A cysteine lay at the heart of this binding site, on a helical stretch that also carried alanines, a methionine, a glutamine and several aspartates. The target was a rhodanese domain-containing protein from Eubacteriales, possibly just one domain of it, and the binder was a nanobody. All structures were computed, and every change in binding reflects a model's assessment of the interface, not a measurement.

Target sequence: MREEKLLNYLKTSCHGRENRKSGRELARTLGIHVKDLQKLVKRLRKKKKPIASDQYGYYYAATAAELCDSMDFLQGMADGLMEDIRNMRGSLNSYREKEGEQNG

Starting nanobody: QVQLVESGGGLVQAGGSLRLSCAASGSISSILFAGWYRQAPGKQREVVATSIIGGPPDYADSVKGRFTISRDNDKNTVDLQMNNLKPEDTADYYCRARITLVSGGSSSYWGQGTQVTVSS

In silico complex, binder last:
């Protein structure tokens, strides 16, 4: 299956951070669309496979430190999204203030 | 919420020893991963030693046999014993930990760094 093909390719050709491959390159190598690649990575991670990633691509983590680096990268993206939500929530106050000014 | 505080850095002569300590404070359930990293001037940060809960420690080749990582889960500390220090060990040393909070979830934390200088 495509999932097993991806796992085997990462284990053999992308082992360790130095051998990471971009999502575009991996998708091309496997003959699949990039969005399908992302779904396969999520499935492998759900199965507890140590599939790491950063801003440059994907790899099979060679060490716990490498996997933790990838977890930190993903956490940074999640933190950014949470910050965006908090900032957007703050923007709701301007609609309250505009209503108060109209009443005033 | 969680704070990592490093101590034990300083100036030491080649062949000497230092013990770095990293104390984690806060509402901590467990320390899943802990590691010591270092960064020499003009170089990238590198892993020196790591400890994963329930597993054996792991070391960079350059420090094997000279450095020992240990942890005390009751005190939430992670120490690095550095023996037979060499000038090339000169760097800023950083503690890193991935911690499960009492409130649930886990997050990664870094200490502020402690400087180690090994003179020849």
């Amino acid at each position: 299956m495509r999932e097993e093909k991806l796992l085997n390719y990462l284990k053999t050709s992308c082992h360790g951070r130095e051998n990471r491959k971009s999502g575009r390159e991996l998708a091309r190598t496997l003959g699949i669309h990039v969005k399908d690649l992302q779904k396969l990575v999520k499935r492998l991670r759900k199965k507890k496979k140590p599939i790491a990633s950063d801003q440059y691509g994907y790899y099979y983590a060679a060490t716990a430190a490498e996997l933790c680096d990838s977890m930190d990268f993903l956490q940074g993206m999640a933190d950014g999204l949470m910050e965006d939500i908090r900032n957007m929530r703050g923007s709701l106050n301007s609609y309250r203030e505009k209503e108060g000014e109209q009443n005033g | 919420q969680v704070q990592l505080v490093e101590s034990g850095g300083g100036l030491v002569q080649a062949g000497g020893s230092l013990r770095l300590s990293c104390a984690a404070s806060g509402s901590i359930s467990s320390i899943l991963f802990a590691g010591w990293y270092r960064q020499a001037p003009g170089k990238q940060r590198e892993v020196v030693a790591t400890s994963i809960i329930g597993g054996p420690p792991d070391y960079a080749d350059s420090v094997k046999g000279r450095f020992t990582i240990s942890r005390d889960n009751d005190k939430n500390t992670v120490d690095l014993q550095m023996n037979n220090l060499k000038p090339e060990d000169t760097a800023d040393y950083y503690c890193r930990a991935r911690i499960t909070l009492v409130s649930g979830g886990s997050s990664s934390y870094w200490g502020q760094g402690t400087q180690v200088t090994v003179s020849s």

Residues are numbered sequentially along each chain, not by an antibody scheme, and every substitution was in the nanobody. At the start, its Phe33 (CDR1) rested against target Ala64, Ala65 and Cys68, and Ile52 (CDR2) against Ala64. From CDR3, Arg96, Arg98 and Ser108 all reached target Asp72. This design was the first parent sequence, the best so far against which each round was judged.

## Round 1: position 98

The CDR3 substitution p.Arg98Gly made the modelled interaction much weaker. The arginine had lain against target Met71 and formed a salt bridge with Asp72. Glycine offers neither bulk nor charge and makes a loop more flexible, any of which may explain why the model could no longer place the nanobody reliably.

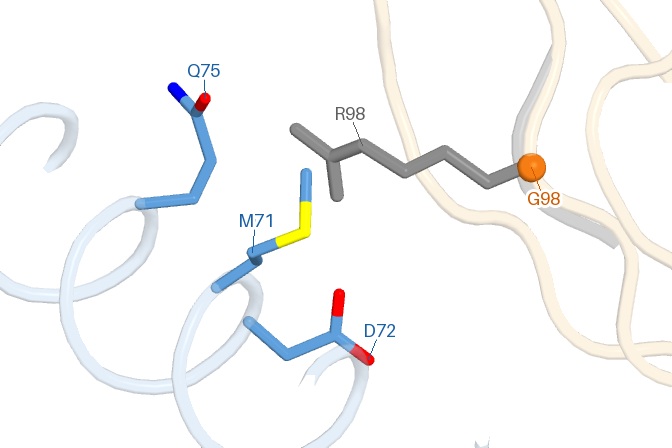
The p.Arg98Gly variant on the parent's pose near Met71, Asp72 and Gln75, with the old side chain gray, the new one orange and target residues blue. The close-ups each come from a single predicted structure, whose polar contacts are dashed; the discussion ignores those that don't recur across predictions.

## Round 2: positions 96, 98 and 108

Together, p.Arg96Lys, p.Arg98Asn and p.Ser108Tyr in CDR3 gave a far poorer predicted binder, with no dependable binding mode. Arg96 had bridged target Asp69 and Asp72, touched Cys68 and hydrogen-bonded to its backbone, while Ser108 had hydrogen-bonded to Asp72. Lysine keeps the charge but lacks arginine's broad hydrogen-bonding head. Since all three partners of Asp72 changed at once, none could be blamed alone.

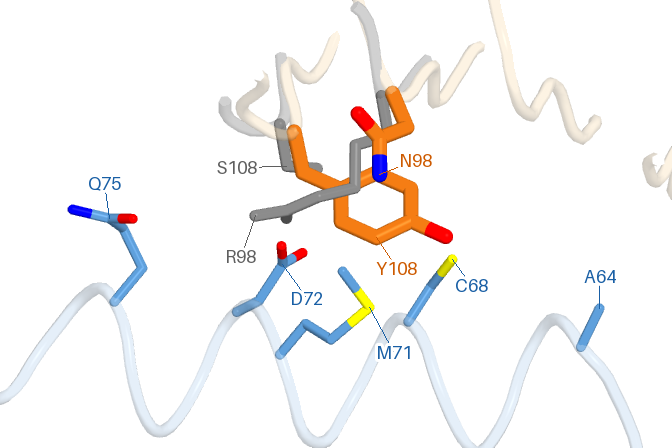
The p.Ser108Tyr and p.Arg98Asn substitutions on the parent's pose, near target Cys68, Met71 and Asp72.

## Round 3: positions 33, 98 and 108

A variant with p.Phe33Leu in CDR1 and p.Arg98Tyr and p.Ser108Phe in CDR3 scored far below the parent sequence. Its placement was uncertain. Leucine reduced the bulk facing target Ala64, Ala65 and Cys68, tyrosine removed a charge beside Asp72, and phenylalanine replaced a hydrogen-bonding hydroxyl with a large nonpolar ring. This round could not separate those effects.

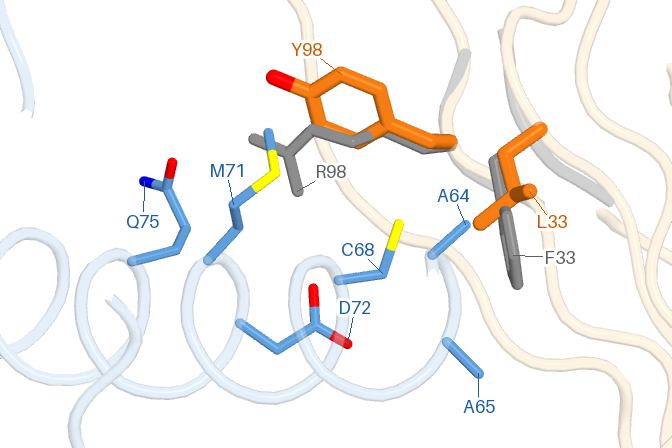
The p.Phe33Leu and p.Arg98Tyr substitutions on the parent's pose, near target Ala64, Ala65, Cys68, Met71 and Asp72.

## Round 4: positions 96 and 106

With p.Arg96Asn and p.Ser106Pro in CDR3, the nanobody was much less likely to bind, by the model, and found no clear pose. Short, neutral asparagine cannot form salt bridges with target Asp69 and Asp72. Ser106 had only grazed target Gln75, though proline might also have distorted the loop.

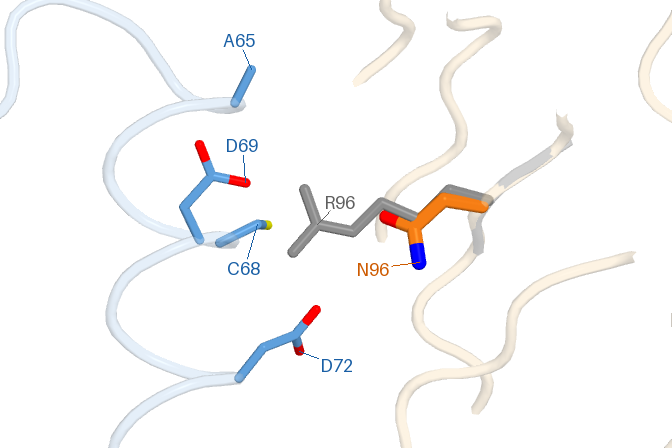
The p.Arg96Asn substitution on the parent's pose, near target Ala65, Cys68, Asp69 and Asp72.

## Round 5: position 52

In CDR2, p.Ile52Val was predicted to be helpful. Isoleucine had rested against target Ala64, whereas valine, one carbon smaller, only brushed it. The contacts did not explain why less contact was favored. This variant became the parent sequence.

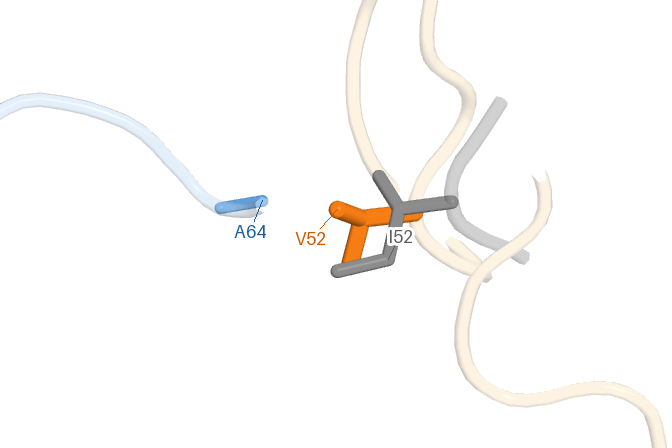
The p.Ile52Val substitution beside target Ala64.

## Round 6: positions 33, 98 and 105

Combining p.Phe33Leu in CDR1 with p.Arg98Tyr and p.Gly105Ile in CDR3 made the modelled interaction stronger. Leu33 kept target Ala64 and Cys68 but let go of Ala65. Tyr98 gave up the salt bridge and lay across target Cys68, Met71 and Asp72, a partly sulfur-rich surface well suited to an aromatic ring. Ile105 lightly touched target Gln75, which glycine had not steadily reached, and the backbone of nanobody Ser108 gained a hydrogen bond to Asp72.

All three substitutions were carried forward, with the credit undivided. Two had also appeared in round 3, which cast suspicion on p.Ser108Phe there, although positions 52 and 105 differed too.

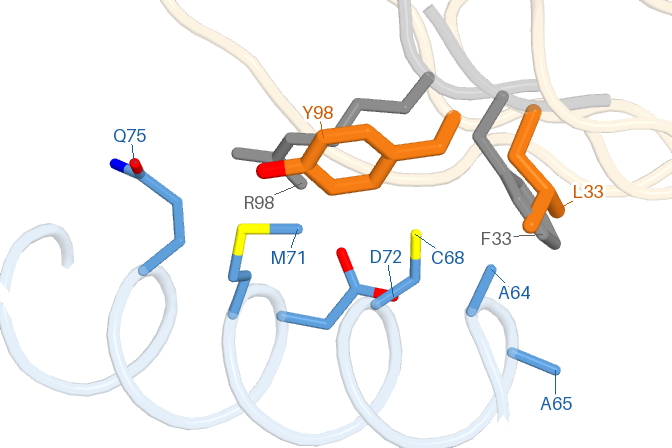
The p.Arg98Tyr and p.Phe33Leu substitutions near target Ala64, Ala65, Cys68, Met71 and Asp72.

## Round 7: position 108

On its own, p.Ser108Ile in CDR3 scored far below the new parent sequence. Serine had held target Asp72 through both its side chain and its backbone. Isoleucine brought branched, nonpolar bulk to that carboxylate, and the predicted arrangement became unreliable. Either crowding or the missing hydroxyl could have been responsible.

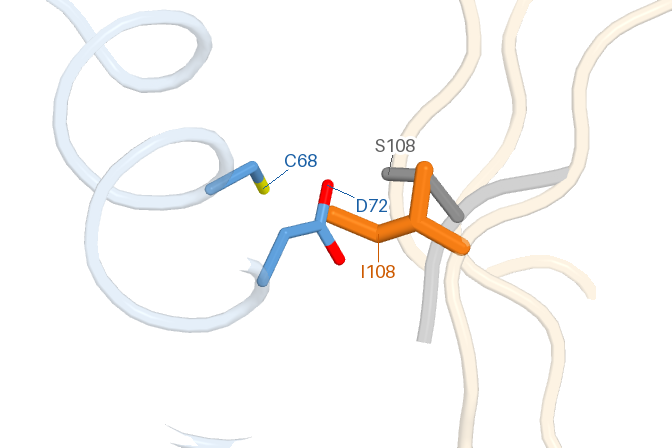
The p.Ser108Ile substitution on the parent's pose, near target Cys68 and Asp72.

## Round 8: positions 50, 96 and 108

The set of p.Thr50Leu in CDR2 with p.Arg96Asn and p.Ser108Thr in CDR3 was predicted to be very harmful. No trustworthy complex emerged. Thr50 had only skimmed target Ala65, whereas Arg96 had paired with Asp69 and Asp72. Threonine preserved a hydroxyl at 108, but with the arginine also gone, its suitability remained unknown.

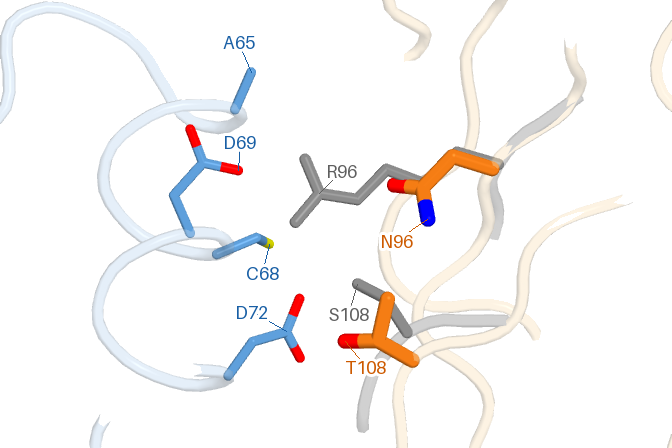
The p.Arg96Asn and p.Ser108Thr substitutions on the parent's pose, near target Cys68, Asp69 and Asp72.

## Round 9: positions 33, 106 and 108

Introducing p.Leu33Arg in CDR1 with p.Ser106His and p.Ser108Asn in CDR3 weakened the modelled interaction sharply and left the pose unresolved. Arginine put a charge where leucine had met the largely nonpolar target Ala64 and Cys68. Asparagine can donate hydrogen bonds but may not match serine's geometry at Asp72. Histidine replaced a marginal contact with target Gln75, and its share was unclear.

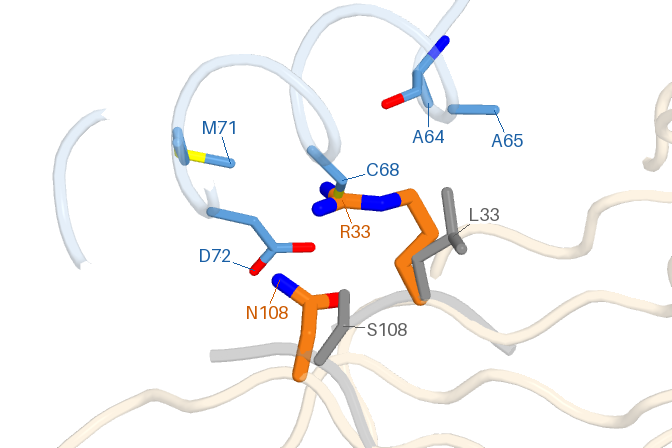
The p.Leu33Arg and p.Ser108Asn substitutions on the parent's pose, near target Ala64, Cys68 and Asp72.

## Round 10: positions 50, 96 and 107

A much poorer predicted binder came from p.Thr50Ile in CDR2 with p.Arg96Tyr and p.Ser107Asn in CDR3. The model could not settle on a placement. Thr50 and Ser107 had made only glancing contact with target Ala65 and Asp72, respectively, so losing the salt bridges of Arg96 seemed the likeliest cause.

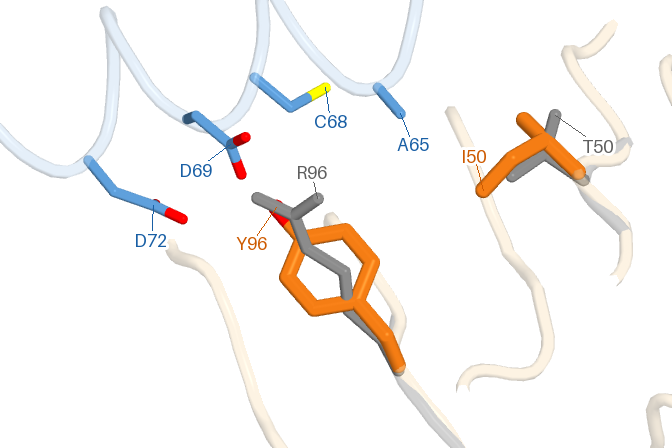
The p.Arg96Tyr and p.Thr50Ile substitutions on the parent's pose, near target Ala65, Cys68, Asp69 and Asp72.

## Round 11: position 108

After p.Ser108Ala in CDR3, binding was far less likely, by the model, and the pose was again doubtful. Alanine is essentially serine without its hydroxyl, so crowding was an unlikely explanation. Read with round 7, this suggested that the side-chain hydrogen bond to target Asp72 itself mattered.

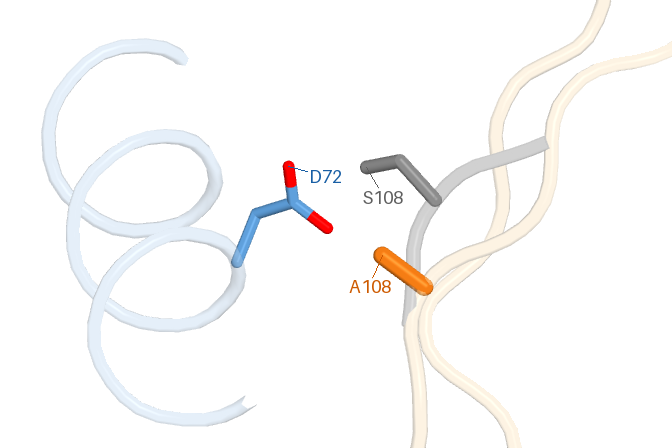
The p.Ser108Ala substitution beside target Asp72.

## Round 12: positions 33 and 98

Pairing p.Leu33Ile in CDR1 with p.Tyr98Asp in CDR3 scored far below the parent sequence and gave no convincing complex. Aspartate removed the ring covering target Cys68 and Met71 and probably repelled Asp72. Isoleucine was the milder change chemically, but its fit against target Ala64 and Cys68 was not tested separately.

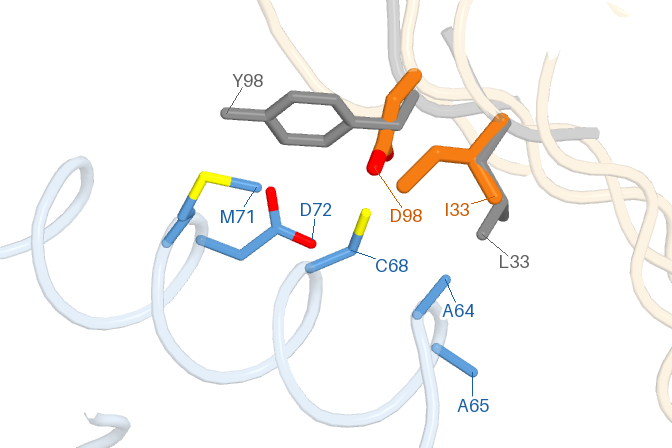
The p.Leu33Ile and p.Tyr98Asp substitutions on the parent's pose, near target Ala64, Cys68, Met71 and Asp72.

## Round 13: positions 96 and 106

The modelled interaction became much weaker with p.Arg96Leu and p.Ser106Thr in CDR3. Leucine might mimic arginine's nonpolar contact with target Cys68, but it offers nothing to Asp69 or Asp72. That probably explained the uncertain pose better than the conservative change at 106, on the fringe near target Gln75.

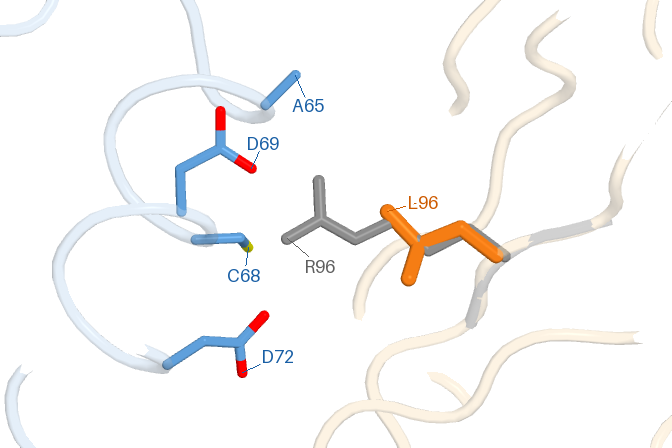
The p.Arg96Leu substitution on the parent's pose, near target Cys68, Asp69 and Asp72.

## Round 14: positions 29 and 107

Adding p.Ser29Lys in CDR1 and p.Ser107Arg in CDR3 produced a better predicted binder. Ser107 had just brushed target Asp72, but the longer arginine lay along Gln75 and formed a salt bridge with Asp79, further along the helix. Position 29 made no lasting contact before or after. The arginine was therefore the more plausible contributor, though it was not isolated, and both substitutions entered the parent sequence.

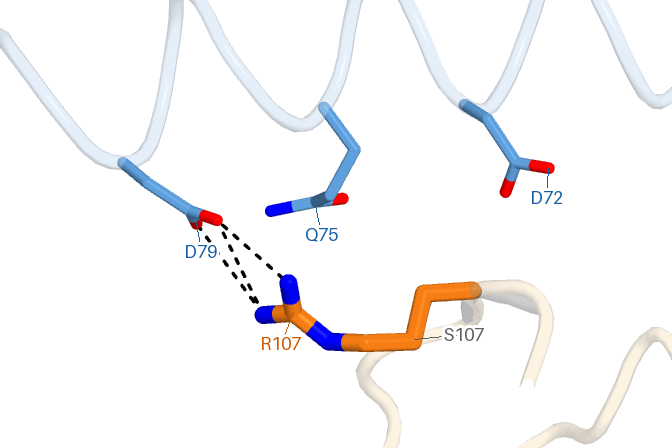
The p.Ser107Arg substitution near target Asp72, Gln75 and Asp79.

## Round 15: positions 98 and 102

In CDR3, p.Tyr98Leu with p.Val102Ala was predicted to be strongly harmful. Leu98 still met target Cys68 and Met71 but no longer Asp72, and the backbone hydrogen bond from nanobody Ser108 to Asp72 disappeared. Position 102 stayed clear of the target. Nonpolar contact alone was apparently insufficient at 98, where tyrosine, like the original arginine, had also reached Asp72.

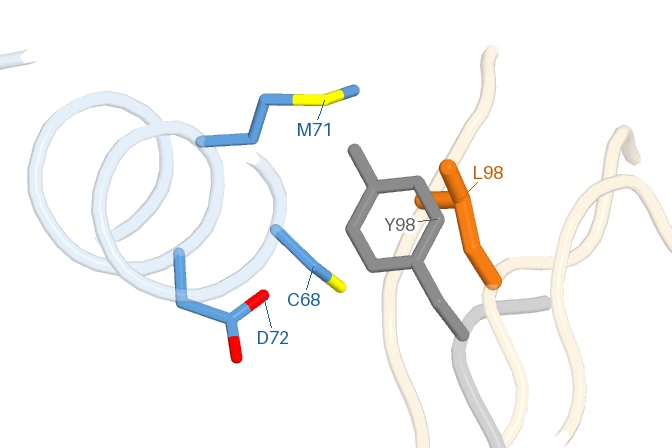
The p.Tyr98Leu substitution near target Cys68, Met71 and Asp72.

## Round 16: position 96

The single CDR3 substitution p.Arg96Phe scored far below the parent sequence. The salt bridges to target Asp69 and Asp72 vanished, the ring settled against Ala65 and Cys68, and the nanobody shifted. Its Tyr37 now touched target Ala65 and hydrogen-bonded to that residue's backbone, and its Ile105 pressed against Gln75. However, Leu33 lost target Cys68 and Tyr98 lost Asp72. The new contacts did not compensate, suggesting that Arg96 had anchored the whole pose.

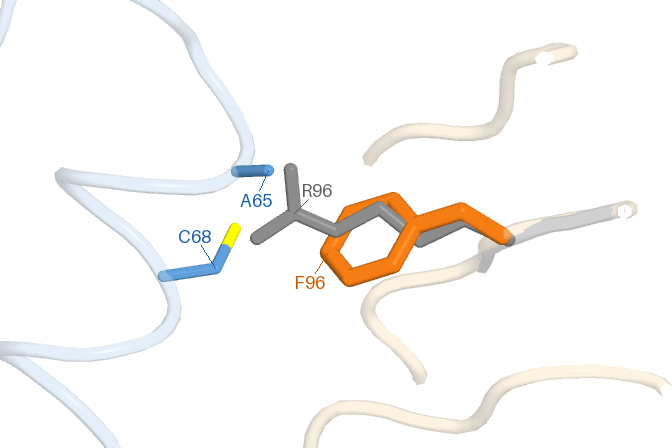
The p.Arg96Phe substitution near target Ala65 and Cys68, with the parent nanobody laid onto the new pose.

## Round 17: positions 53, 103 and 106

The combination of p.Ile53Leu in CDR2 with p.Ser103Asn and p.Ser106Gly in CDR3 was predicted to be harmless, scoring about level with the parent sequence. Positions 53 and 103 made no steady contact in either version, and glycine at 106 grazed target Gln75 as serine had. These peripheral changes were not kept.

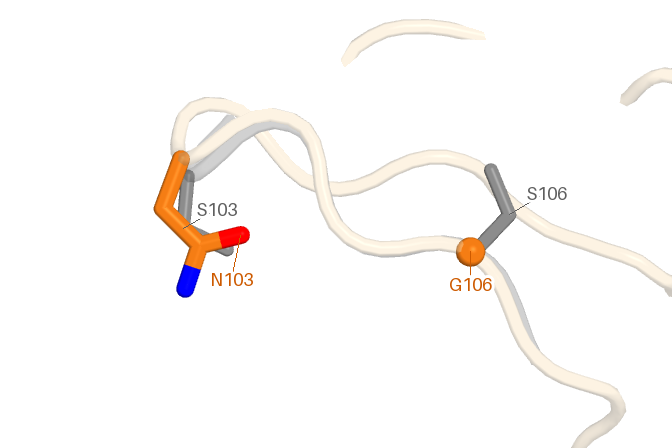
The p.Ser106Gly and p.Ser103Asn substitutions, with no target residue near enough to be drawn.

## What the predictions favored

The best design came from round 14 and carried p.Ser29Lys, p.Phe33Leu, p.Ile52Val, p.Arg98Tyr, p.Gly105Ile and p.Ser107Arg. It was a far better predicted binder than the starting nanobody, with a confidently modelled interface.

Final nanobody: QVQLVESGGGLVQAGGSLRLSCAASGSIKSILLAGWYRQAPGKQREVVATSVIGGPPDYADSVKGRFTISRDNDKNTVDLQMNNLKPEDTADYYCRAYITLVSGISRSYWGQGTQVTVSS

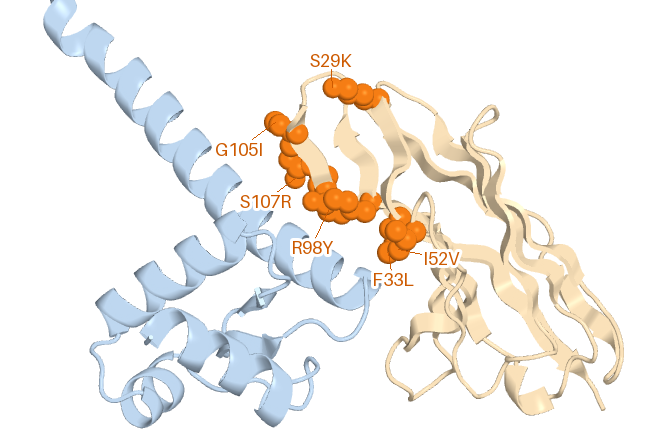
The whole final complex, with the target pale blue, the nanobody pale orange and side chains that differ from the start as orange spheres.

The predictions favored a binder that met the target's aspartates with positive charges and hydrogen bonds while covering the nonpolar surface beside them. On the nanobody, that meant arginine at 96 for target Asp69 and Asp72, serine at 108 for Asp72, and tyrosine at 98 across Cys68, Met71 and Asp72. Leucine at 33 suited target Ala64 and Cys68, and valine was preferred to isoleucine at 52. Arginine at 107 extended the interface to target Gln75 and Asp79.

The model argued against replacing nanobody Arg96 or Ser108, since every variant that did so scored far lower. It also disfavored glycine at 98 and, with less certainty because other substitutions accompanied them, asparagine, aspartate or leucine at 98 and a positive charge at 33.